# Substitutions in a minibinder against RcdA

Target, the HTH-type transcriptional regulator RcdA from Capillimicrobium parvum: MEQTAGPRRRRYDPARRERIAAAAIRVIARDGIDGLTHRAVAKEADVPLGSTSYHFGDMDELLRSAVELAEALNRDVLTEILERLEPERDLAAAMAGLVEELTVRQREQLMLDYELFLAARRRPNLREAARRWVDDGRALVRRFTADDITADTVSQVFEGLLVHAVVLGEPLEAARVEPLFRRALAG

Starting binder, 87 residues: MSKEELIENFEYILKFAIKMYKKTKDEENRKLVKKTIKKLAKKIKELKEGKISAKEIAKELLKDYKELKKRGIKVNIRAYYKILNIL

Modelled complex:
Amino acid sequence: MEQTAGPRRRRYDPARRERIAAAAIRVIARDGIDGLTHRAVAKEADVPLGSTSYHFGDMDELLRSAVELAEALNRDVLTEILERLEPERDLAAAMAGLVEELTVRQREQLMLDYELFLAARRRPNLREAARRWVDDGRALVRRFTADDITADTVSQVFEGLLVHAVVLGEPLEAARVEPLFRRALAG
Amino acid sequence: MSKEELIENFEYILKFAIKMYKKTKDEENRKLVKKTIKKLAKKIKELKEGKISAKEIAKELLKDYKELKKRGIKVNIRAYYKILNIL
Repeated sequence: MEQTAGPRRRRYDPARRERIAAAAIRVIARDGIDGLTHRAVAKEADVPLGSTSYHFGDMDELLRSAVELAEALNRDVLTEILERLEPERDLAAAMAGLVEELTVRQREQLMLDYELFLAARRRPNLREAARRWVDDGRALVRRFTADDITADTVSQVFEGLLVHAVVLGEPLEAARVEPLFRRALAG
Repeated sequence: MSKEELIENFEYILKFAIKMYKKTKDEENRKLVKKTIKKLAKKIKELKEGKISAKEIAKELLKDYKELKKRGIKVNIRAYYKILNIL
């Protein structure tokens, strides 16, 4: 939808800037980072096209704002899952539950994370964010393992399951993947 | 977004606000969070009864969220994201 502001001035709305960043996340999750345009975001946020250009001078600024919000969302997802799983004390069950949570209930966030992660290959400005995601994931697993190699092994199983779920569009249930984590921990 | 999805999102926000109340030690901040909880619970009920729109609730929540953030209270980003998506 296209709309012009009145002749006096463009309206400034702090919530609008944030809504546009949130809409950018949804566009990236749905269409990939290459689908990120001012027009697609304006349509998604239900704001005038000029509003996106006003709040974000170029697409790099919009992308950076979307990445910052995505990183904050990711930290909150992991925190919620960790709080729910800490009484578990069984890492295999906890990791299987995390896979199920991410692939079934947090699909939008998971799709966004992988879209941005893979985009870092061709976009140096996303590489630090990609490194943080790898480090955060490993640090999470490491909290519950005896050594770095076991943590890496479990992390690789976890990441492989998520990649397949994302690419194939197939959610994964905890009961189906738990044995993989038990095998990874046994070594 | 369906009415059921909207209610689910607001109930998520309410659940987090209750967790935040339990973790908040400052008396003034506790009163503010408690007020937000009571207001949201009432508005969810009114939404179920068709007496108020989801966007109206989201606008009020956004105001409360910004006030909490201004006071340095750590707020849930997923709750904030849900508010933004309803607006």

The site is helical, running from the target's Pro14 to Arg26 and Leu69 to Glu80, and mixes nonpolar and charged side chains. The binder meets it mainly through its fourth helix. All structures and binding outcomes here are computed, and none has been tested experimentally.

## Isoleucine 77 to tyrosine

Q: Does this substitution improve the binder's fit to the target?

A: Yes, predicted binding improves. Ile77 lies against the target's Ala72, Leu73 and Asp76. Tyrosine keeps the Ala72 contact and the backbone hydrogen bond to Asp76, while binder Arg78 gains packing against target Gln106. The contacts leave the gain largely unexplained. This becomes the working design.

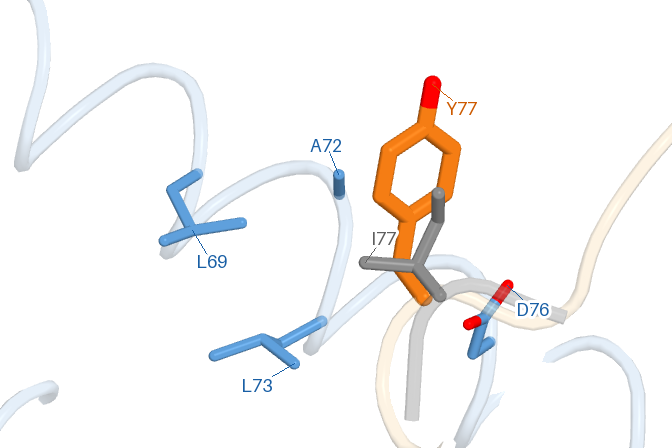
Isoleucine 77 (old, gray) to tyrosine (new, orange), with target Leu69, Ala72, Leu73 and Asp76 in blue. Dashes in these pictures mark polar contacts in a single prediction; some don't hold up in repeat predictions, and the text doesn't count them.

## Tyrosine 12 to arginine

Q: Gain, loss or no change?

A: A large predicted loss. Tyr12, in the first helix, only grazes target Glu80, yet arginine leaves no reliable docking model. So faint a contact does not explain the fall.

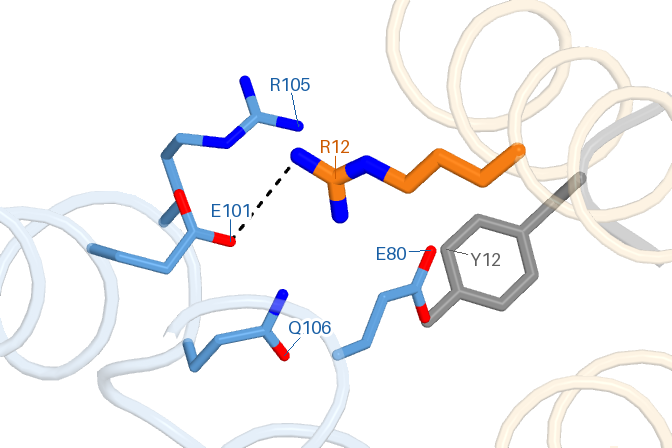
Tyrosine 12 to arginine, with target Glu80, Glu101, Arg105 and Gln106.

## Arginine 78 to serine

Q: Is this substitution worth making?

A: Probably not; binding is predicted to fall sharply. Arg78 rests against the target's Leu73, Val77 and Gln106 and forms salt bridges with Glu80 and Glu101. Serine, probably too small to cover that surface, gives no dependable complex.

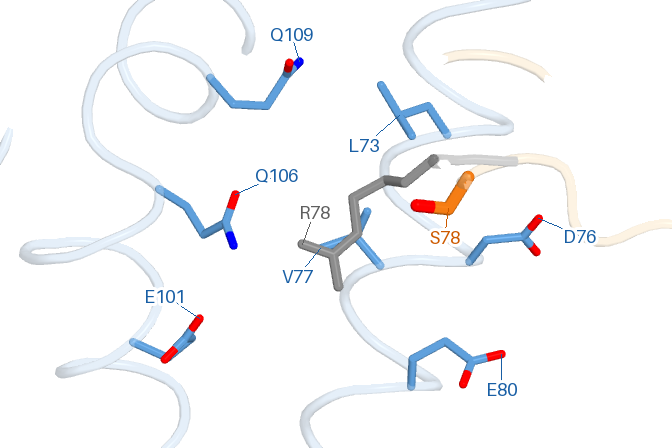
Arginine 78 to serine, with target Leu73, Val77, Glu80 and Glu101.

## Lysine 66 to glutamate

Q: Does reversing this charge improve complementarity?

A: No, predicted binding is about the same. Lys66, in the third helix, pairs with target Glu18, whereas glutamate makes no lasting contact. That salt bridge seems to contribute little, and the working design keeps lysine.

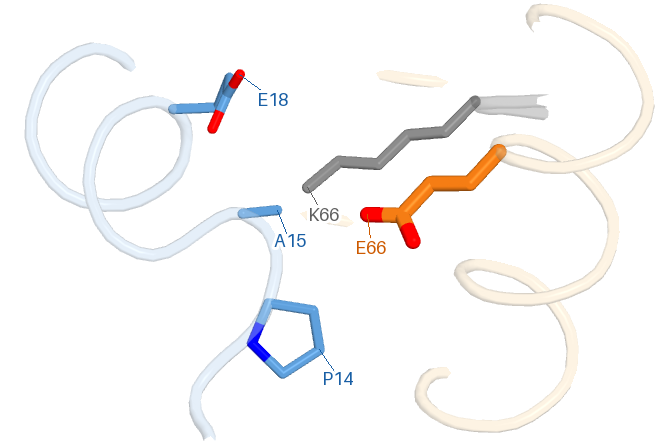
Lysine 66 to glutamate, with target Pro14, Ala15 and Glu18.

## Leucine 84 to arginine

Q: Does binding gain, lose or hold steady?

A: It loses heavily in the prediction. Leu84 nestles against the target's Glu18 and Ala22. With arginine the binder's placement is uncertain, perhaps because a long, charged side chain cannot fit there.

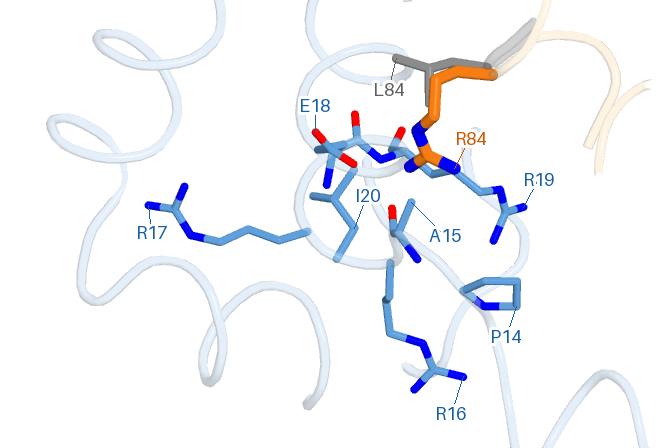
Leucine 84 to arginine, laid onto the earlier design's pose, with target Glu18 and Arg19.

## Leucine 84 to tyrosine

Q: Is a ring worth having here?

A: Probably not; a steep drop is predicted. No trustworthy arrangement emerges. Tyrosine is uncharged, so bulk may be the difficulty beside target Glu18 and Ala22.

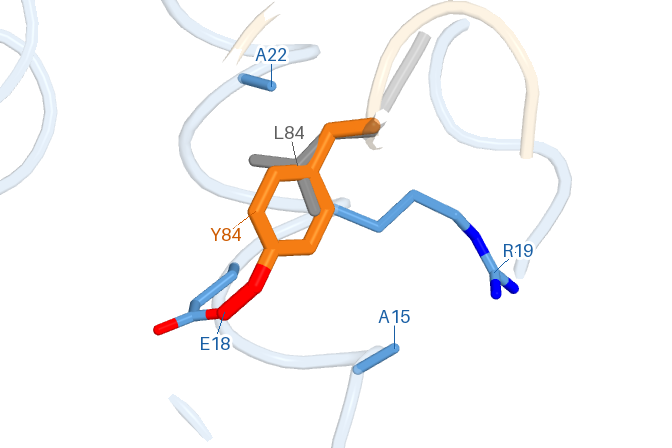
Leucine 84 to tyrosine, with target Ala15, Glu18, Arg19 and Ala22.

## Phenylalanine 16 to glutamate, tyrosine 81 to isoleucine

Q: Does this pair improve the interface?

A: No, predicted binding worsens greatly, and docking is unresolved. Phe16 leans on target Glu80, which glutamate could repel. Tyr81 covers the target's Ala22, Ile25, Leu69 and Leu73 and hydrogen-bonds to Glu108. Either substitution could be responsible.

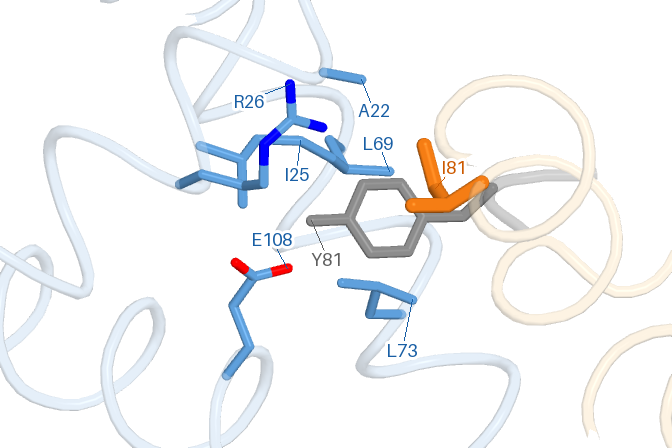
Tyrosine 81 to isoleucine, with target Ala22, Ile25, Leu73 and Glu108.

## Arginine 78 to isoleucine

Q: Gain, loss or no change?

A: A predicted gain. Isoleucine gives up the salt bridges to target Glu80 and Glu101 but fits against Leu73, Asp76 and Val77. Binder Tyr77 and Tyr80 now reach target Leu69, though Tyr81 leaves it and Tyr80 loses its hydrogen bond to target Glu18. Compact nonpolar packing seems to outweigh charge pairing here. Ile78 joins the working design.

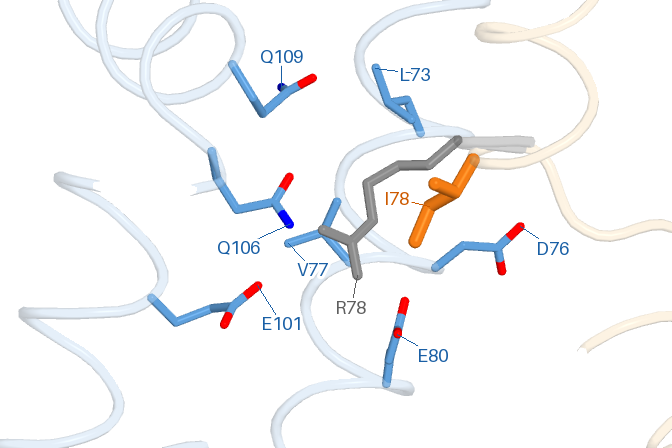
Arginine 78 to isoleucine, with target Leu73, Asp76, Val77 and Glu80.

## Tyrosine 81 to arginine, asparagine 85 to aspartate

Q: Are these charges worth adding?

A: Probably not; binding is expected to fall a long way. Asn85 hydrogen-bonds to target Arg26, and both new charges have plausible partners in target Glu108 and Arg26. Still, no convincing complex forms. Losing Tyr81's nonpolar contacts may matter, but the two effects cannot be separated.

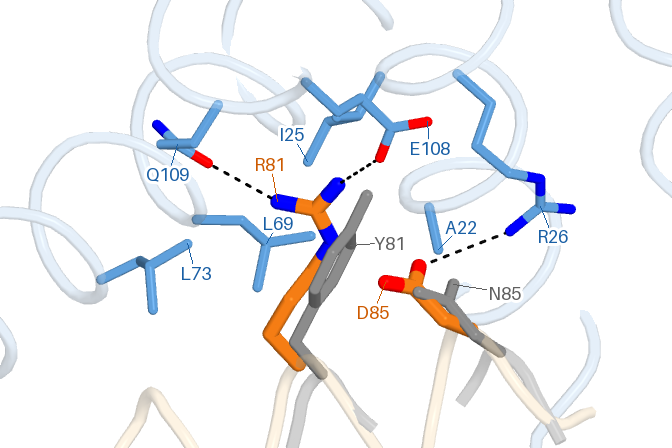
Tyrosine 81 to arginine and asparagine 85 to aspartate, with target Ile25, Arg26 and Glu108.

## Tyrosine 81 to isoleucine

Q: Does this substitution alone improve the fit?

A: No, modelled binding is much worse. Isoleucine touches target Leu69 but loses Ala22, Ile25, Leu73 and the Glu108 hydrogen bond. Binder Asn85 also stops packing against target Arg26. The position apparently needs tyrosine's reach and broad ring.

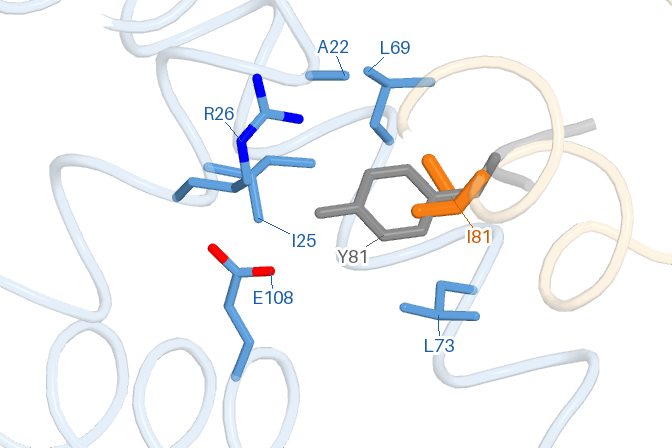
Tyrosine 81 to isoleucine, with target Ala22, Ile25, Leu69 and Leu73.

## Valine 75 to isoleucine, tyrosine 77 to aspartate

Q: Is the result a gain, a loss or neither?

A: A large predicted loss, with no settled placement. Val75, in a loop, merely brushes target Asp76. Aspartate 77 removes the ring lying on target Leu69 and Ala72 and brings like charge near Asp76. It is the likelier cause, though untested alone.

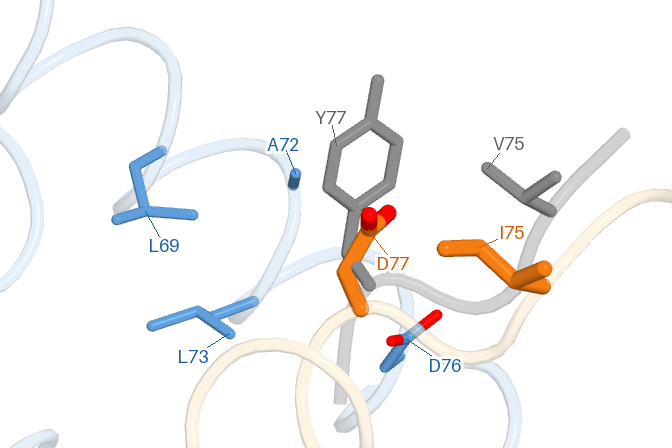
Tyrosine 77 to aspartate and valine 75 to isoleucine, with target Leu69, Ala72 and Asp76.

## Isoleucine 78 to tyrosine

Q: Is the larger side chain worthwhile?

A: Probably not; predicted binding drops sharply and docking becomes unreliable. A rigid ring may be too wide for isoleucine's place against target Leu73, Asp76 and Val77.

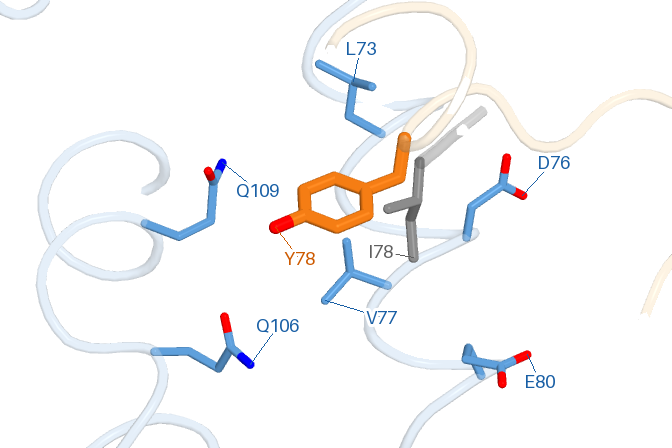
Isoleucine 78 to tyrosine, with target Leu73, Asp76 and Val77.

## Isoleucine 78 to glutamine

Q: Does glutamine complement this patch better?

A: No, computed binding worsens greatly, leaving no credible complex. Glutamine is closer to isoleucine in size, but its polar amide probably suits target Leu73 and Val77 poorly.

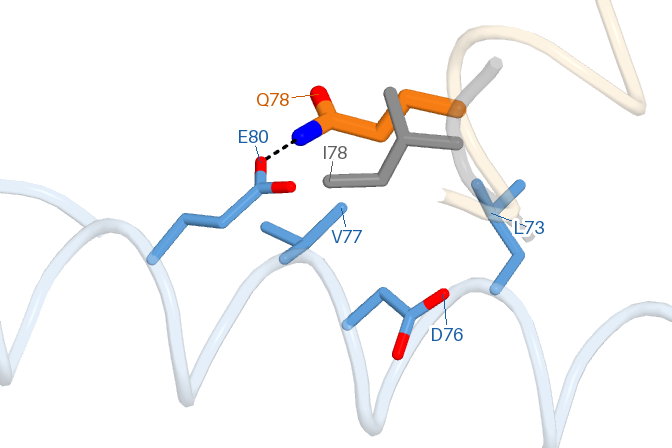
Isoleucine 78 to glutamine, with target Leu73, Asp76, Val77 and Glu80.

## Leucine 6 to lysine, lysine 66 to methionine

Q: Gain, loss or no change from the pair?

A: A predicted gain. Binder position 6 makes no steady contact before or after. Methionine trades lysine's salt bridge to target Glu18 and hydrogen bond to the Pro14 backbone for packing against Pro14 and Ala15. That nonpolar match may explain the gain, though neither substitution is isolated. Both enter the working design.

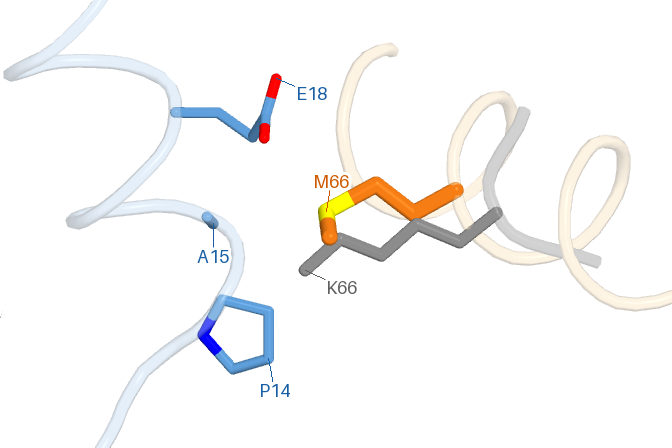
Lysine 66 to methionine, with target Pro14, Ala15 and Glu18.

## Tyrosine 77 to isoleucine

Q: Is restoring isoleucine worth it?

A: Probably not; a large fall is predicted. Isoleucine contacts target Leu73 in place of Leu69. Binder Tyr12 gains a hold on target Glu80, but binder Phe16 and Lys19 lose theirs, and Met66 leaves target Ala15. The ring may help seat the whole binder.

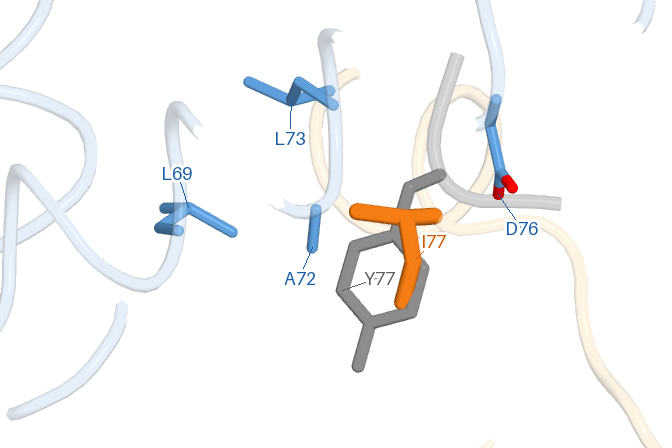
Tyrosine 77 to isoleucine, with target Leu69, Ala72, Leu73 and Asp76.

## Isoleucine 78 to leucine, leucine 84 to phenylalanine

Q: Do these nonpolar substitutions improve complementarity?

A: No, predicted binding is far worse. Leucine keeps target Leu73, Asp76 and Val77 but loses Glu80. Phenylalanine adds packing against target Ala15 and a backbone hydrogen bond to Arg26. The contacts do not explain the fall, and neither substitution can be blamed alone.

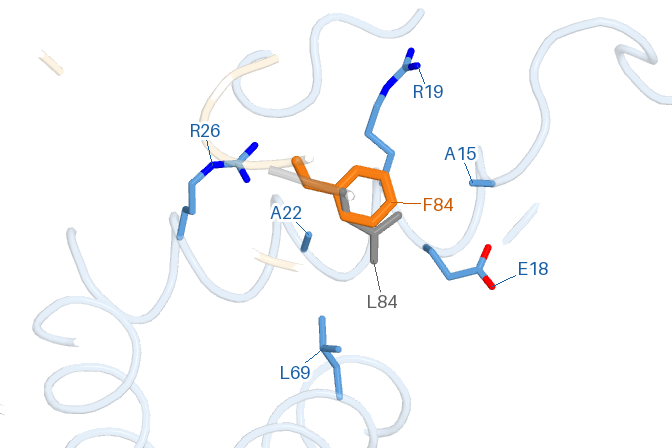
Leucine 84 to phenylalanine, with target Ala15, Glu18, Arg19, Ala22 and Arg26.

## Asparagine 9 to aspartate, leucine 87 to tryptophan

Q: Do these bring a gain, a loss or no change?

A: A predicted gain. Neither residue at binder position 9 holds a target contact. The terminal tryptophan lies against target Arg19, as leucine does, and binder Leu62 now touches Arg19 too. A broad ring can stack well on arginine, but the credit belongs to the pair. Both are carried forward.

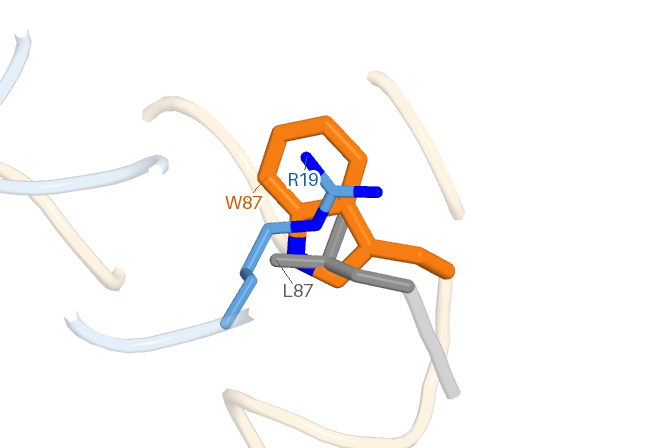
Leucine 87 to tryptophan, with target Arg19.

## Isoleucine 78 to arginine

Q: Is arginine worth bringing back?

A: Probably not; binding is predicted to fall steeply. Arginine recovers salt bridges to target Glu80 and Glu101, and further polar contacts appear elsewhere. However, binder Lys19 shifts from target Glu80 to Glu83, and binder Tyr80 and Leu84 lose target Leu69. The added charge pairs apparently do not repay the disturbed packing.

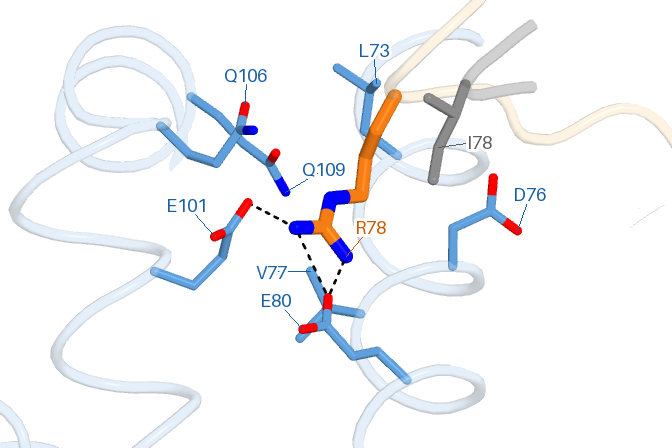
Isoleucine 78 to arginine, with target Leu73, Val77, Glu80 and Glu101.

## What this target wants

The best design carries Lys6, Asp9, Met66, Tyr77, Ile78 and Trp87. It is predicted to bind far better than the starting binder, with a confidently modelled interface.

Final sequence: MSKEEKIEDFEYILKFAIKMYKKTKDEENRKLVKKTIKKLAKKIKELKEGKISAKEIAKELLKDYMELKKRGIKVNYIAYYKILNIW

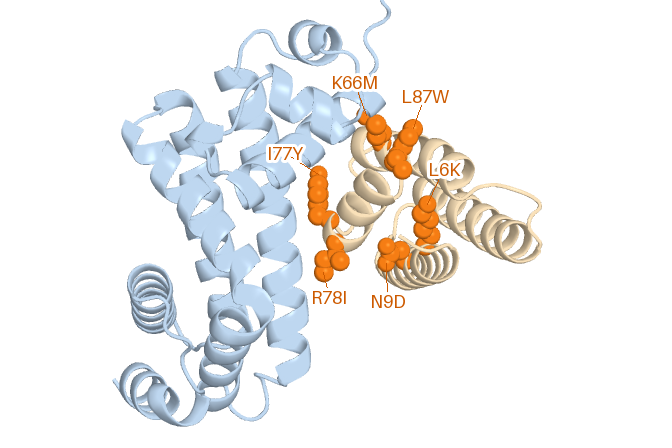
The final complex, with the target pale blue, the binder pale orange and side chains that differ from the start as orange spheres.

The predictions favor close, mostly nonpolar packing along the binder's fourth helix. They prefer tyrosine at 77 over target Leu69 and Ala72, isoleucine at 78 against target Val77, tyrosine at 81 across target Ala22, Ile25 and Leu73, and leucine at 84 beside target Glu18 and Ala22.

Around that core, binder Tyr80 and Asn85 hydrogen-bond to target Glu18 and Arg26 respectively, while binder Phe16 and Lys19 engage target Glu80. Methionine at 66 against target Pro14 and Ala15, and tryptophan at 87 against target Arg19, are favored too, though each arrives with another substitution.

The predictions argue against isoleucine at 77 or 81, small, polar or aromatic residues at 78, bulkier ones at 84, and arginine at 12. They also discourage trading well-fitted packing for salt bridges.